Designing a nanobody against Middle expressed protein 1

The target is Middle expressed protein 1, from an unclassified member of the Caudoviricetes, the tailed phages. The sequence used here may be a single domain of it.

Target sequence: MLKEEFVFSYEALAKLEDMGIYFAELDVRSYIDLVNFFWACSDDKYTKEQILKAVLGGKIPVTVSEIIDNYVNDSSKK

The binder is a nanobody of 126 residues. Both chains are numbered sequentially, without an antibody numbering scheme.

Starting design: EVQLLESGGGLVQAGDSLRLSCAASGRNITVPIMGWFRQAPGKEREFVAAITWRNGITYYADSVKGRFTISRDNAKNTVYLQMNSLKPEDTAIYYCAALVLLYDSSSGRYINRNYWGQGTQVTVSS

Structure prediction before any mutation:
């Protein structure tokens, strides 16, 4: 898994909303929300099971905060 | 301040059973998922089983399905691994794993942290 494989985007947001997860209501204390967040940001490169194993095993190369910070910074450059 | 305290390993013969325990301790912690990995000599650490906090969904590696059962005590943040019909191929150091959510007062945010136990040796002789 590589950091650049995890990107917050409008496509990721749409996937989360299709699951009933709205970004303003994302609860990183919920393992379901955490797994779904990384899955949505992976552009279908990984299954949810692969993401879950990686989250528990400490193999996700990037944090939720880093993904969000990258999105905010890219938006500022418009 | 977060610790995973493992117990229950040992030396047994093929066909025997063992039960591993792991307790997560710490103040104001949330542990959304706990589980087990194992590492045999010369191999990478591999997933064994996991269980979720809220709804108790279980996950198993194909190599242990039907022989191992993961369970937990919700009140104690404790996970158990019942290992039945042990094989020499199950010989490994077994590591408890947890994802823990901690409140970080300096950032005002919850952060996720991965924790590992120190490992417990399981040896299965033929």
């Amino acid at each position: 898994m590589l950091k650049e494989e995890f990107v917050f985007s409008y496509e990721a947001l749409a996937k989360l909303e299709d699951m009933g997860i709205y970004f303003a209501e994302l609860d990183v204390r919920s393992y379901i929300d955490l797994v779904n967040f990384f899955w949505a940001c992976s552009d279908d490169k990984y299954t949810k099971e692969q993401i879950l194993k990686a989250v528990l095993g400490g193999k996700i190369p990037v944090t939720v905060s880093e993904i969000i910070d990258n999105y905010v910074n890219d938006s500022s450059k418009k | 301040e977060v610790q995973l305290l493992e117990s229950g390993g040992g030396l047994v013969q093929a066909g025997d059973s063992l039960r591993l325990s792991c307790a997560a301790s710490g103040r104001n912690i949330t542990v959304p998922i706990m589980g087990w990995f194992r590492q045999a000599p010369g191999k990478e650490r591999e997933f064994v089983a996991a269980i979720t906090w809220r709804n108790g969904i279980t996950y198993y590696a194909d190599s242990v399905k039907g022989r191992f059962t993961i369970s937990r005590d919700n009140a104690k943040n404790t996970v158990y691994l019942q290992m039945n019909s042990l094989k020499p191929e199950d010989t490994a150091i077994y590591y408890c794993a947890a994802l823990v959510l901690l409140y970080d007062s300096s950032s005002g945010r919850y952060i996720n942290r991965n924790y590992w136990g120190q490992g417990t040796q399981v040896t299965v002789s033929s």

The site includes a loop around target Tyr31, a helical stretch from target Glu49 to Gly57, and nearby residues. The starting design meets it with all three CDR loops and with framework residues Phe37, Phe47 and Trp116. Every structure and binding outcome here comes from computation, not from experiment.

Each mutant is built on the best design so far, called the reference, and compared with it. Target residues are always marked as such; all others are the binder's.

Met34 in CDR1 only grazes target Leu56. If Met34 to Tyr were the only change, would predicted binding stay the same? No, it would decrease, and the mutant has no reliable pose. This position usually points into a nanobody's core, so a rigid ring may disturb the support for CDR1.

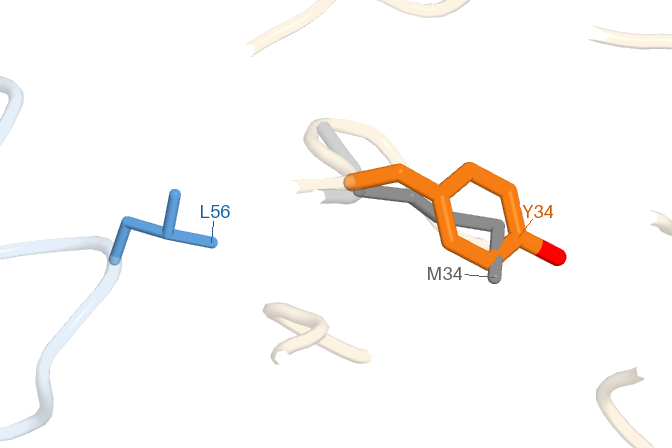
Met34 to Tyr near target Leu56, with the old side chain gray, the new one orange and target residues blue. Only one of the repeated predictions is pictured each time, with dashes for its possible hydrogen bonds; the text counts only contacts that most of the models share.

Pro32 in CDR1 rests against target Tyr31. Does Pro32 to Glu send predicted binding up, down or leave it flat? Up. Glu32 still packs on target Tyr31 and adds a hydrogen bond to its backbone, while Tyr59 gains contact with target Glu49. The new bond, which proline cannot make, probably helps. This mutant becomes the reference.

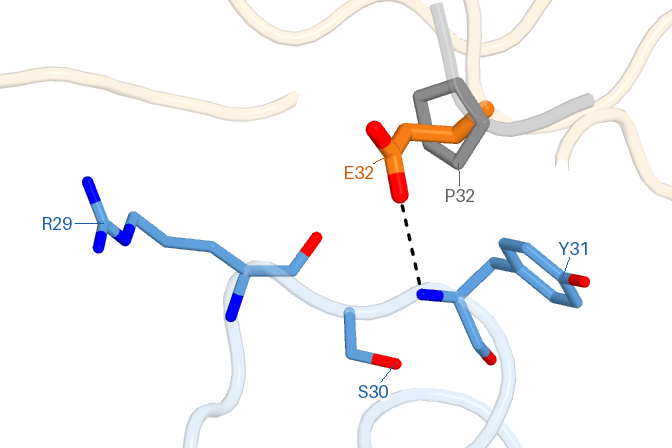
Pro32 to Glu beside target Arg29, Ser30 and Tyr31.

In CDR2, Thr52 packs on target Tyr31, and Tyr59 on target Glu49 and Leu52. In CDR3, Ala97 meets target Leu56, and Leu101 meets target Arg29. True or false: combining Thr52 to Leu, Tyr59 to Val, Ala97 to Ser and Leu101 to Tyr weakens predicted binding. True, and by a lot. No dependable pose emerges. Shrinking Tyr59 or making position 97 polar could spoil hydrophobic packing, but no single mutation can be blamed.

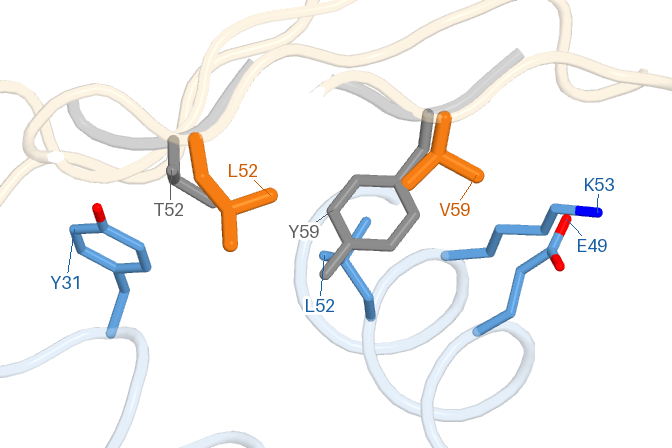
Tyr59 to Val and Thr52 to Leu, with target Tyr31, Glu49, Leu52 and Lys53.

Gly35 in CDR1 lies at the edge of contact with target Leu56, and Leu99 in CDR3 packs on target Val55. Would Gly35 to Leu with Leu99 to Trp leave modelled binding unchanged? No, it would fall sharply, with no clear placement on the target. Both mutations add bulk facing the target helix, where room may be scarce.

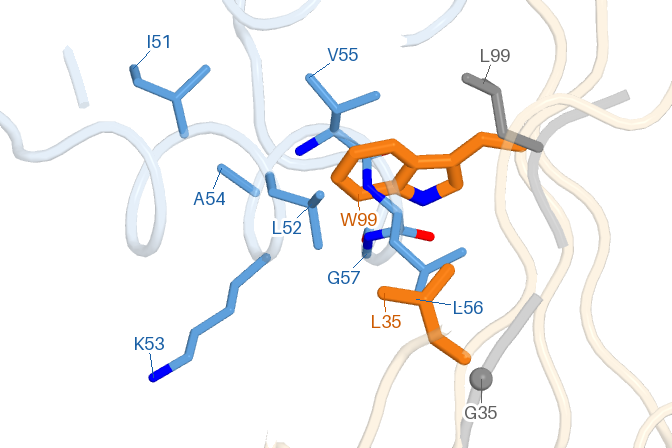
Leu99 to Trp and Gly35 to Leu, laid onto the reference pose beside target Val55 and Leu56.

Up, down or flat: what is predicted for Gly35 to Ile, beside target Leu56, together with Leu101 to Tyr, which replaces a contact with target Arg29? Far down. The complex cannot be placed with confidence. A branched side chain at 35 may crowd target Leu56, although Tyr101 could also contribute.

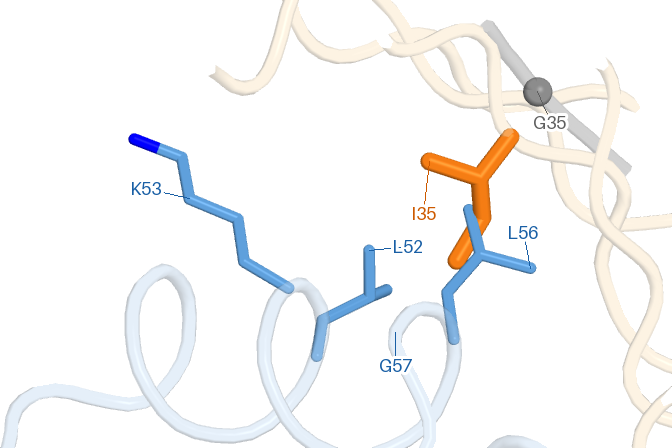
Gly35 to Ile, laid onto the reference pose near target Leu52, Lys53, Leu56 and Gly57.

Ala98 in CDR3, like Gly35, makes only marginal contact with target Leu56. True or false: Gly35 to Phe plus Ala98 to Leu gives a weaker predicted binder. True, a much weaker one, without a trustworthy pose. The losses with leucine, isoleucine and phenylalanine suggest that position 35 needs to stay small, though each comes with a second mutation.

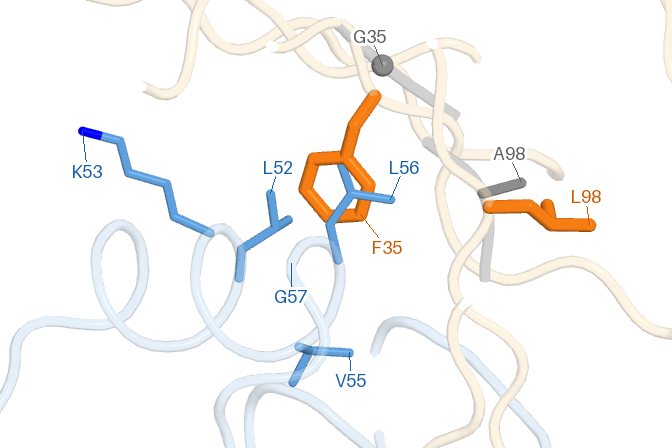
Gly35 to Phe and Ala98 to Leu, laid onto the reference pose near target Val55, Leu56 and Gly57.

Thr52 lies against target Tyr31, and Leu101 against target Arg29. With Thr52 to Ser and Leu101 to Phe, would computed binding remain the same? Yes, about the same. Ser52 keeps its contact, Phe101 covers target Val28 and Arg29, and Tyr59 gains a hydrogen bond to target Tyr31. However, Glu32 stops packing on target Tyr31, and Ile33 leaves target Leu52 and Leu56. Gains and losses seem to cancel, and neither mutation is kept.

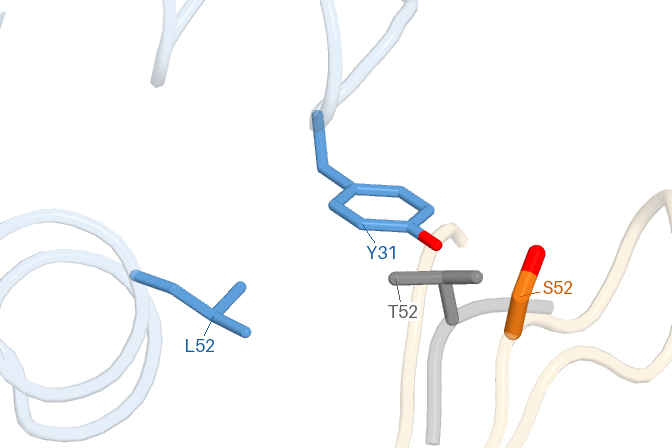
Thr52 to Ser with target Tyr31 and Leu52.

Thr52 packs on target Tyr31, while Ala98 just brushes target Leu56. Do Thr52 to Asn and Ala98 to Pro move predicted binding up, down or not at all? Down, steeply, and no convincing pose is found. Proline lacks a backbone NH and could distort the strand leading into CDR3, but its effect cannot be separated from that of Asn52.

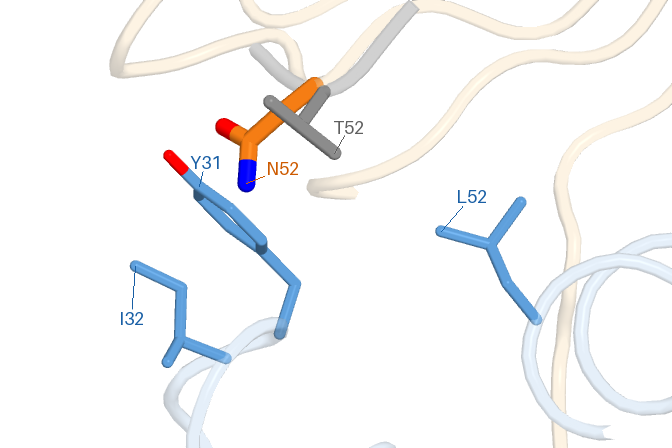
Thr52 to Asn, laid onto the reference pose near target Tyr31, Ile32 and Leu52.

In CDR3, Leu101 touches target Arg29 and Asn112 touches target Leu34. True or false: Leu101 to Phe with Asn112 to His lowers predicted binding. False, it strengthens it. Phe101 stays on target Arg29. His112 packs on target Val28, Arg29 and Leu34 and hydrogen bonds to the backbone of target Arg29, while Glu32 picks up target Ser30. Histidine offers both a flat ring and polar nitrogens, which may suit this loop, though it is not tested alone. Both mutations enter the reference.

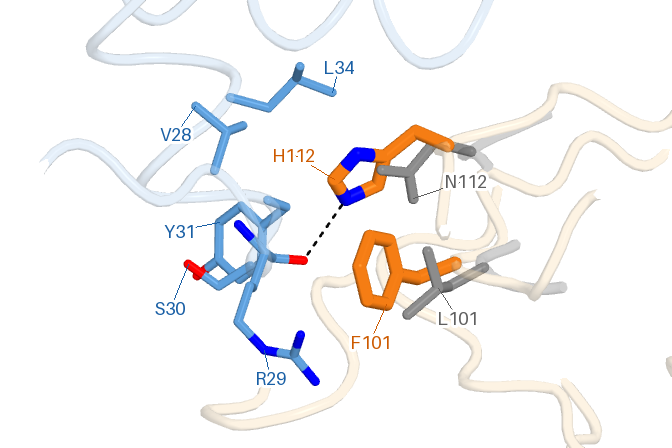
Asn112 to His and Leu101 to Phe along target Val28 to Tyr31 and Leu34.

Ile33 in CDR1 packs among target Tyr31, Leu52 and Leu56. If Ile33 to Glu were the only difference from the reference, would predicted binding hold steady? No, it would drop greatly, leaving no reliable pose. The likely cause is the cost of burying a charge in a hydrophobic patch.

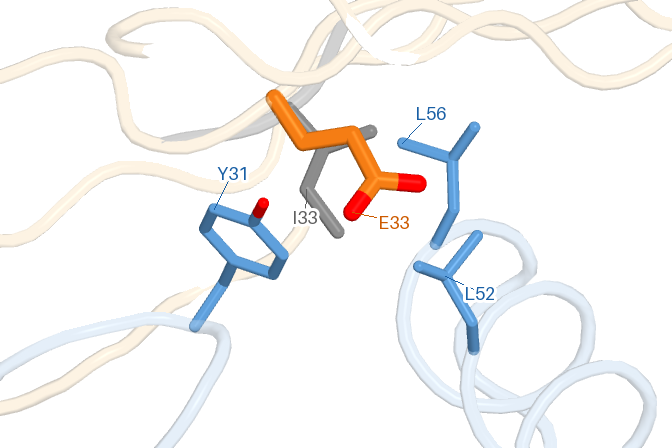
Ile33 to Glu, laid onto the reference pose with target Tyr31, Leu52 and Leu56.

Ala97 sits against target Leu56. Is modelled binding up, down or flat with Ala97 to Lys? Far down, and the binder has no well-defined placement. A long, charged side chain probably cannot fit where a methyl group meets the target leucine.

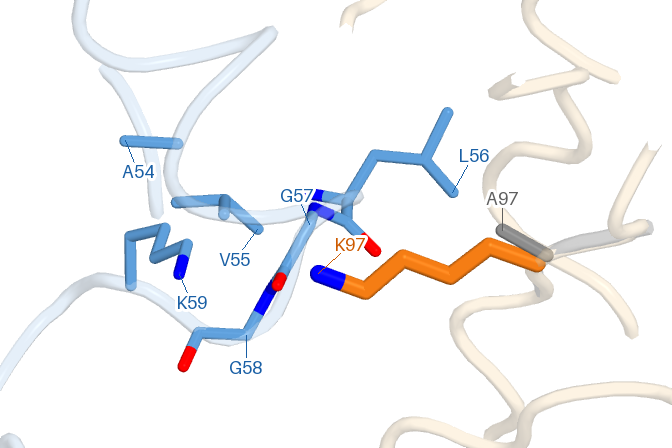
Ala97 to Lys, laid onto the reference pose beside target Ala54 to Lys59.

Thr52 now hydrogen bonds to target Tyr31 as well as packing on it. His112 contacts target Val28, Arg29 and Leu34, with its bond to the target backbone. True or false: Thr52 to Ile with His112 to Trp is predicted to bind more weakly. True. Ile52 packs on target Leu52 instead, Trp112 keeps only target Arg29 and Leu34, and both hydrogen bonds disappear. Arg54 gains target Tyr31, but Ile33 loses it and Glu32 loses target Ser30. The added hydrophobic bulk apparently fails to repay these losses.

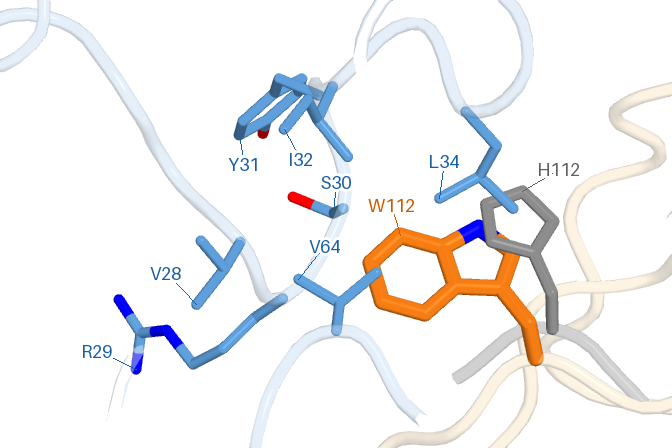
His112 to Trp with target Val28 to Ile32, Leu34 and Val64.

Tyr59 packs on target Glu49 and Leu52, Leu99 on target Leu34 and Val55, and Phe101 on target Arg29, while Arg109 skims target Ser65. Would Tyr59 to Thr, Leu99 to Gly, Phe101 to Asn and Arg109 to Ile together leave predicted binding as it is? No, it would fall a long way. Thr59 keeps only target Glu49, Gly99 gives up the leucine's packing, and Ile109 has no lasting contact. Asn101 bonds to the backbone of target Arg29 and Tyr110 packs on that residue, but Glu32 and Thr52 lose their hydrogen bonds to target Tyr31. Stripping away hydrophobic surface is a plausible cause.

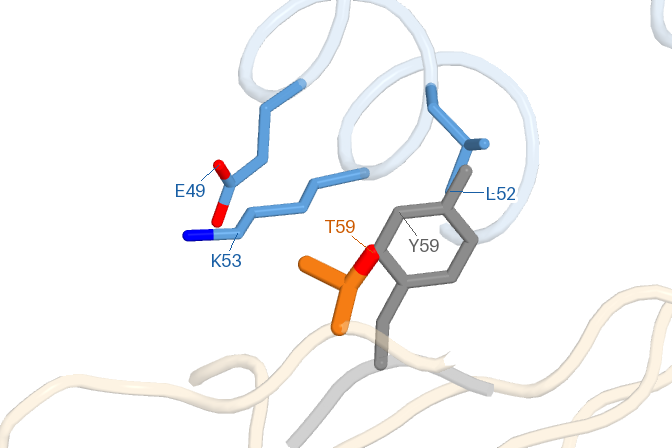
Tyr59 to Thr with target Glu49, Leu52 and Lys53.

Ala50 in CDR2 lightly touches target Leu56, and Ala97 packs on it. Up, down or flat: how do Ala50 to Val and Ala97 to Gly affect computed binding? Down by a wide margin, with no credible pose. One mutation adds volume and the other removes it, and either could upset a close fit around target Leu56.

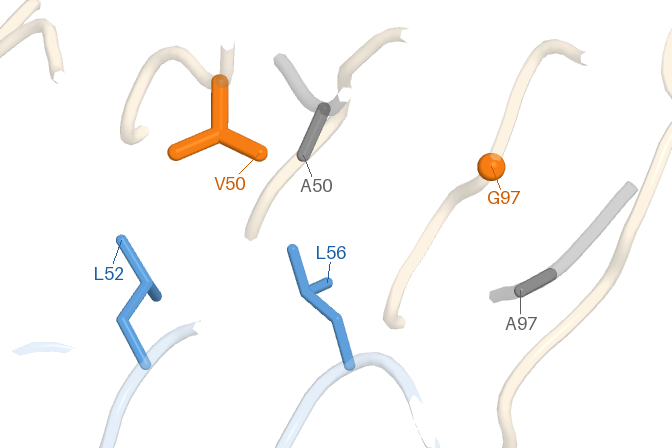
Ala50 to Val and Ala97 to Gly around target Leu52 and Leu56.

Glu32 packs on target Ser30 and Tyr31 and bonds to the latter's backbone, and Tyr59 covers target Glu49 and Leu52. Met34 grazes target Leu56, and Arg54 in CDR2 grazes target Ser30 and Tyr31. True or false: Glu32 to Trp, Met34 to Ile, Arg54 to Tyr and Tyr59 to His jointly weaken predicted binding. True. Trp32 shifts to target Ile32 and Asp33, Tyr54 hydrogen bonds to target Asp33, Ile34 stays marginal, and His59 keeps only target Leu52. Positions 32, 33 and 52 all let go of target Tyr31, which may explain the decline.

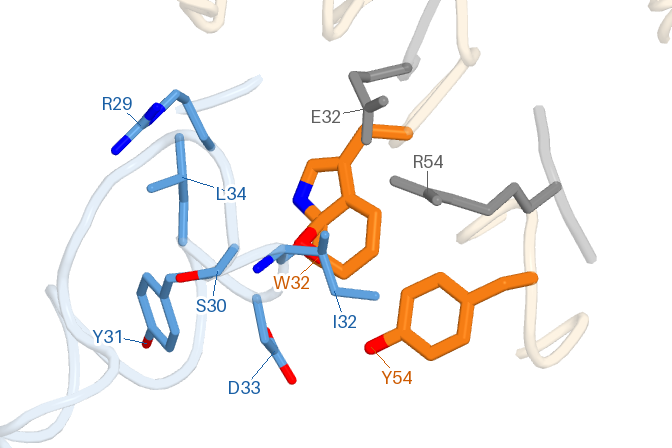
Glu32 to Trp and Arg54 to Tyr along target Arg29 to Leu34.

Thr52 packs on and hydrogen bonds to target Tyr31, and Arg109 just reaches target Ser65. Ile29 in CDR1 and Leu102 in CDR3 make no steady contact. Would predicted binding remain the same with Ile29 to Phe, Thr52 to Arg, Leu102 to Val and Arg109 to Asp? No, it would increase. Arg52 forms a salt bridge with target Asp33 and packs on target Val35 and Leu52. Phe101 and His112 gain target Tyr31, and His112 now bonds to the backbone of target Ile32. In exchange, Glu32 loses its backbone bond and target Ser30, and Ile33 leaves target Tyr31.

Arginine's long stem and charged tip suit an acid flanked by hydrophobic residues, and the other three new side chains have no lasting target contact. Arg52 is thus a plausible contributor, but the gain belongs to the set, and all four mutations join the reference.

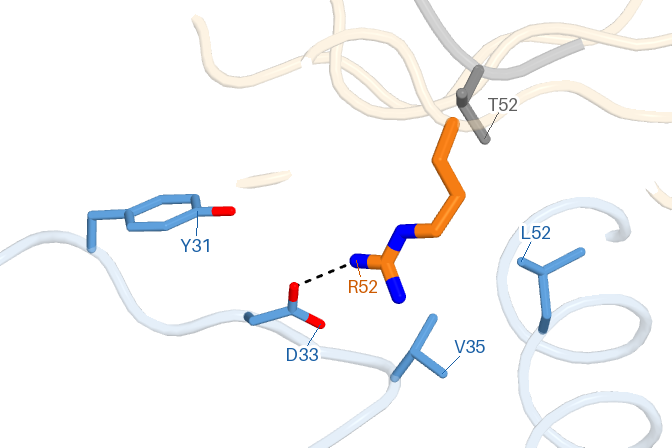
Thr52 to Arg with target Tyr31, Asp33, Val35 and Leu52.

Arg52 pairs with target Asp33 and packs on target Val35 and Leu52. Asn114 in CDR3 hydrogen bonds to the backbone of target Val55 and Leu56, and Gly35 and Ala98 lie just beside target Leu56. Is predicted binding up, down or flat with Gly35 to Pro, Arg52 to Lys, Ala98 to Pro and Asn114 to Lys? Far down, with no dependable pose. The prolines may distort their strands, and Lys114 may not reproduce the asparagine's bonds. The result says little about Lys52 alone.

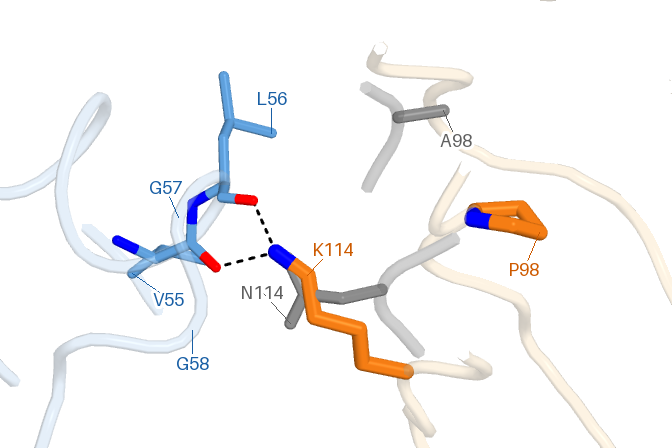
Asn114 to Lys and Ala98 to Pro, laid onto the reference pose beside target Val55 to Gly58.

The best design overall carries Ile29 to Phe, Pro32 to Glu, Thr52 to Arg, Leu101 to Phe, Leu102 to Val, Arg109 to Asp and Asn112 to His. It is predicted to bind far better than the starting design, though confidence in its modelled interface is only moderate.

Final design: EVQLLESGGGLVQAGDSLRLSCAASGRNFTVEIMGWFRQAPGKEREFVAAIRWRNGITYYADSVKGRFTISRDNAKNTVYLQMNSLKPEDTAIYYCAALVFVYDSSSGDYIHRNYWGQGTQVTVSS

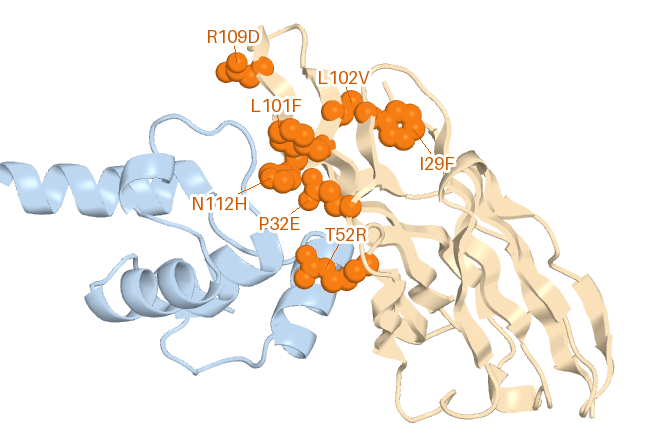
The whole final complex, with the target pale blue, the binder pale orange and side chains that differ from the start as orange spheres.

Against this target, the predictions favor a close, hydrophobic fit on the helix bearing target Leu52, Val55 and Leu56. That means a nonpolar Ile33, a small Ala97, and enough bulk at Tyr59 and Leu99, with Phe37, Phe47 and Trp116 alongside and Asn114 bonding to the target backbone. At the target loop they favor packing combined with polar contacts: Glu32 and Phe101 on target Tyr31, His112 packing and bonding to the backbone, and Arg52 reaching target Asp33.

The clearest things to avoid, each shown by a single mutation, are glutamate at 33, lysine at 97 and tyrosine at 34. Combined mutations also argue, less directly, against bulk at 35, proline at 98, and smaller side chains at 59 and 99.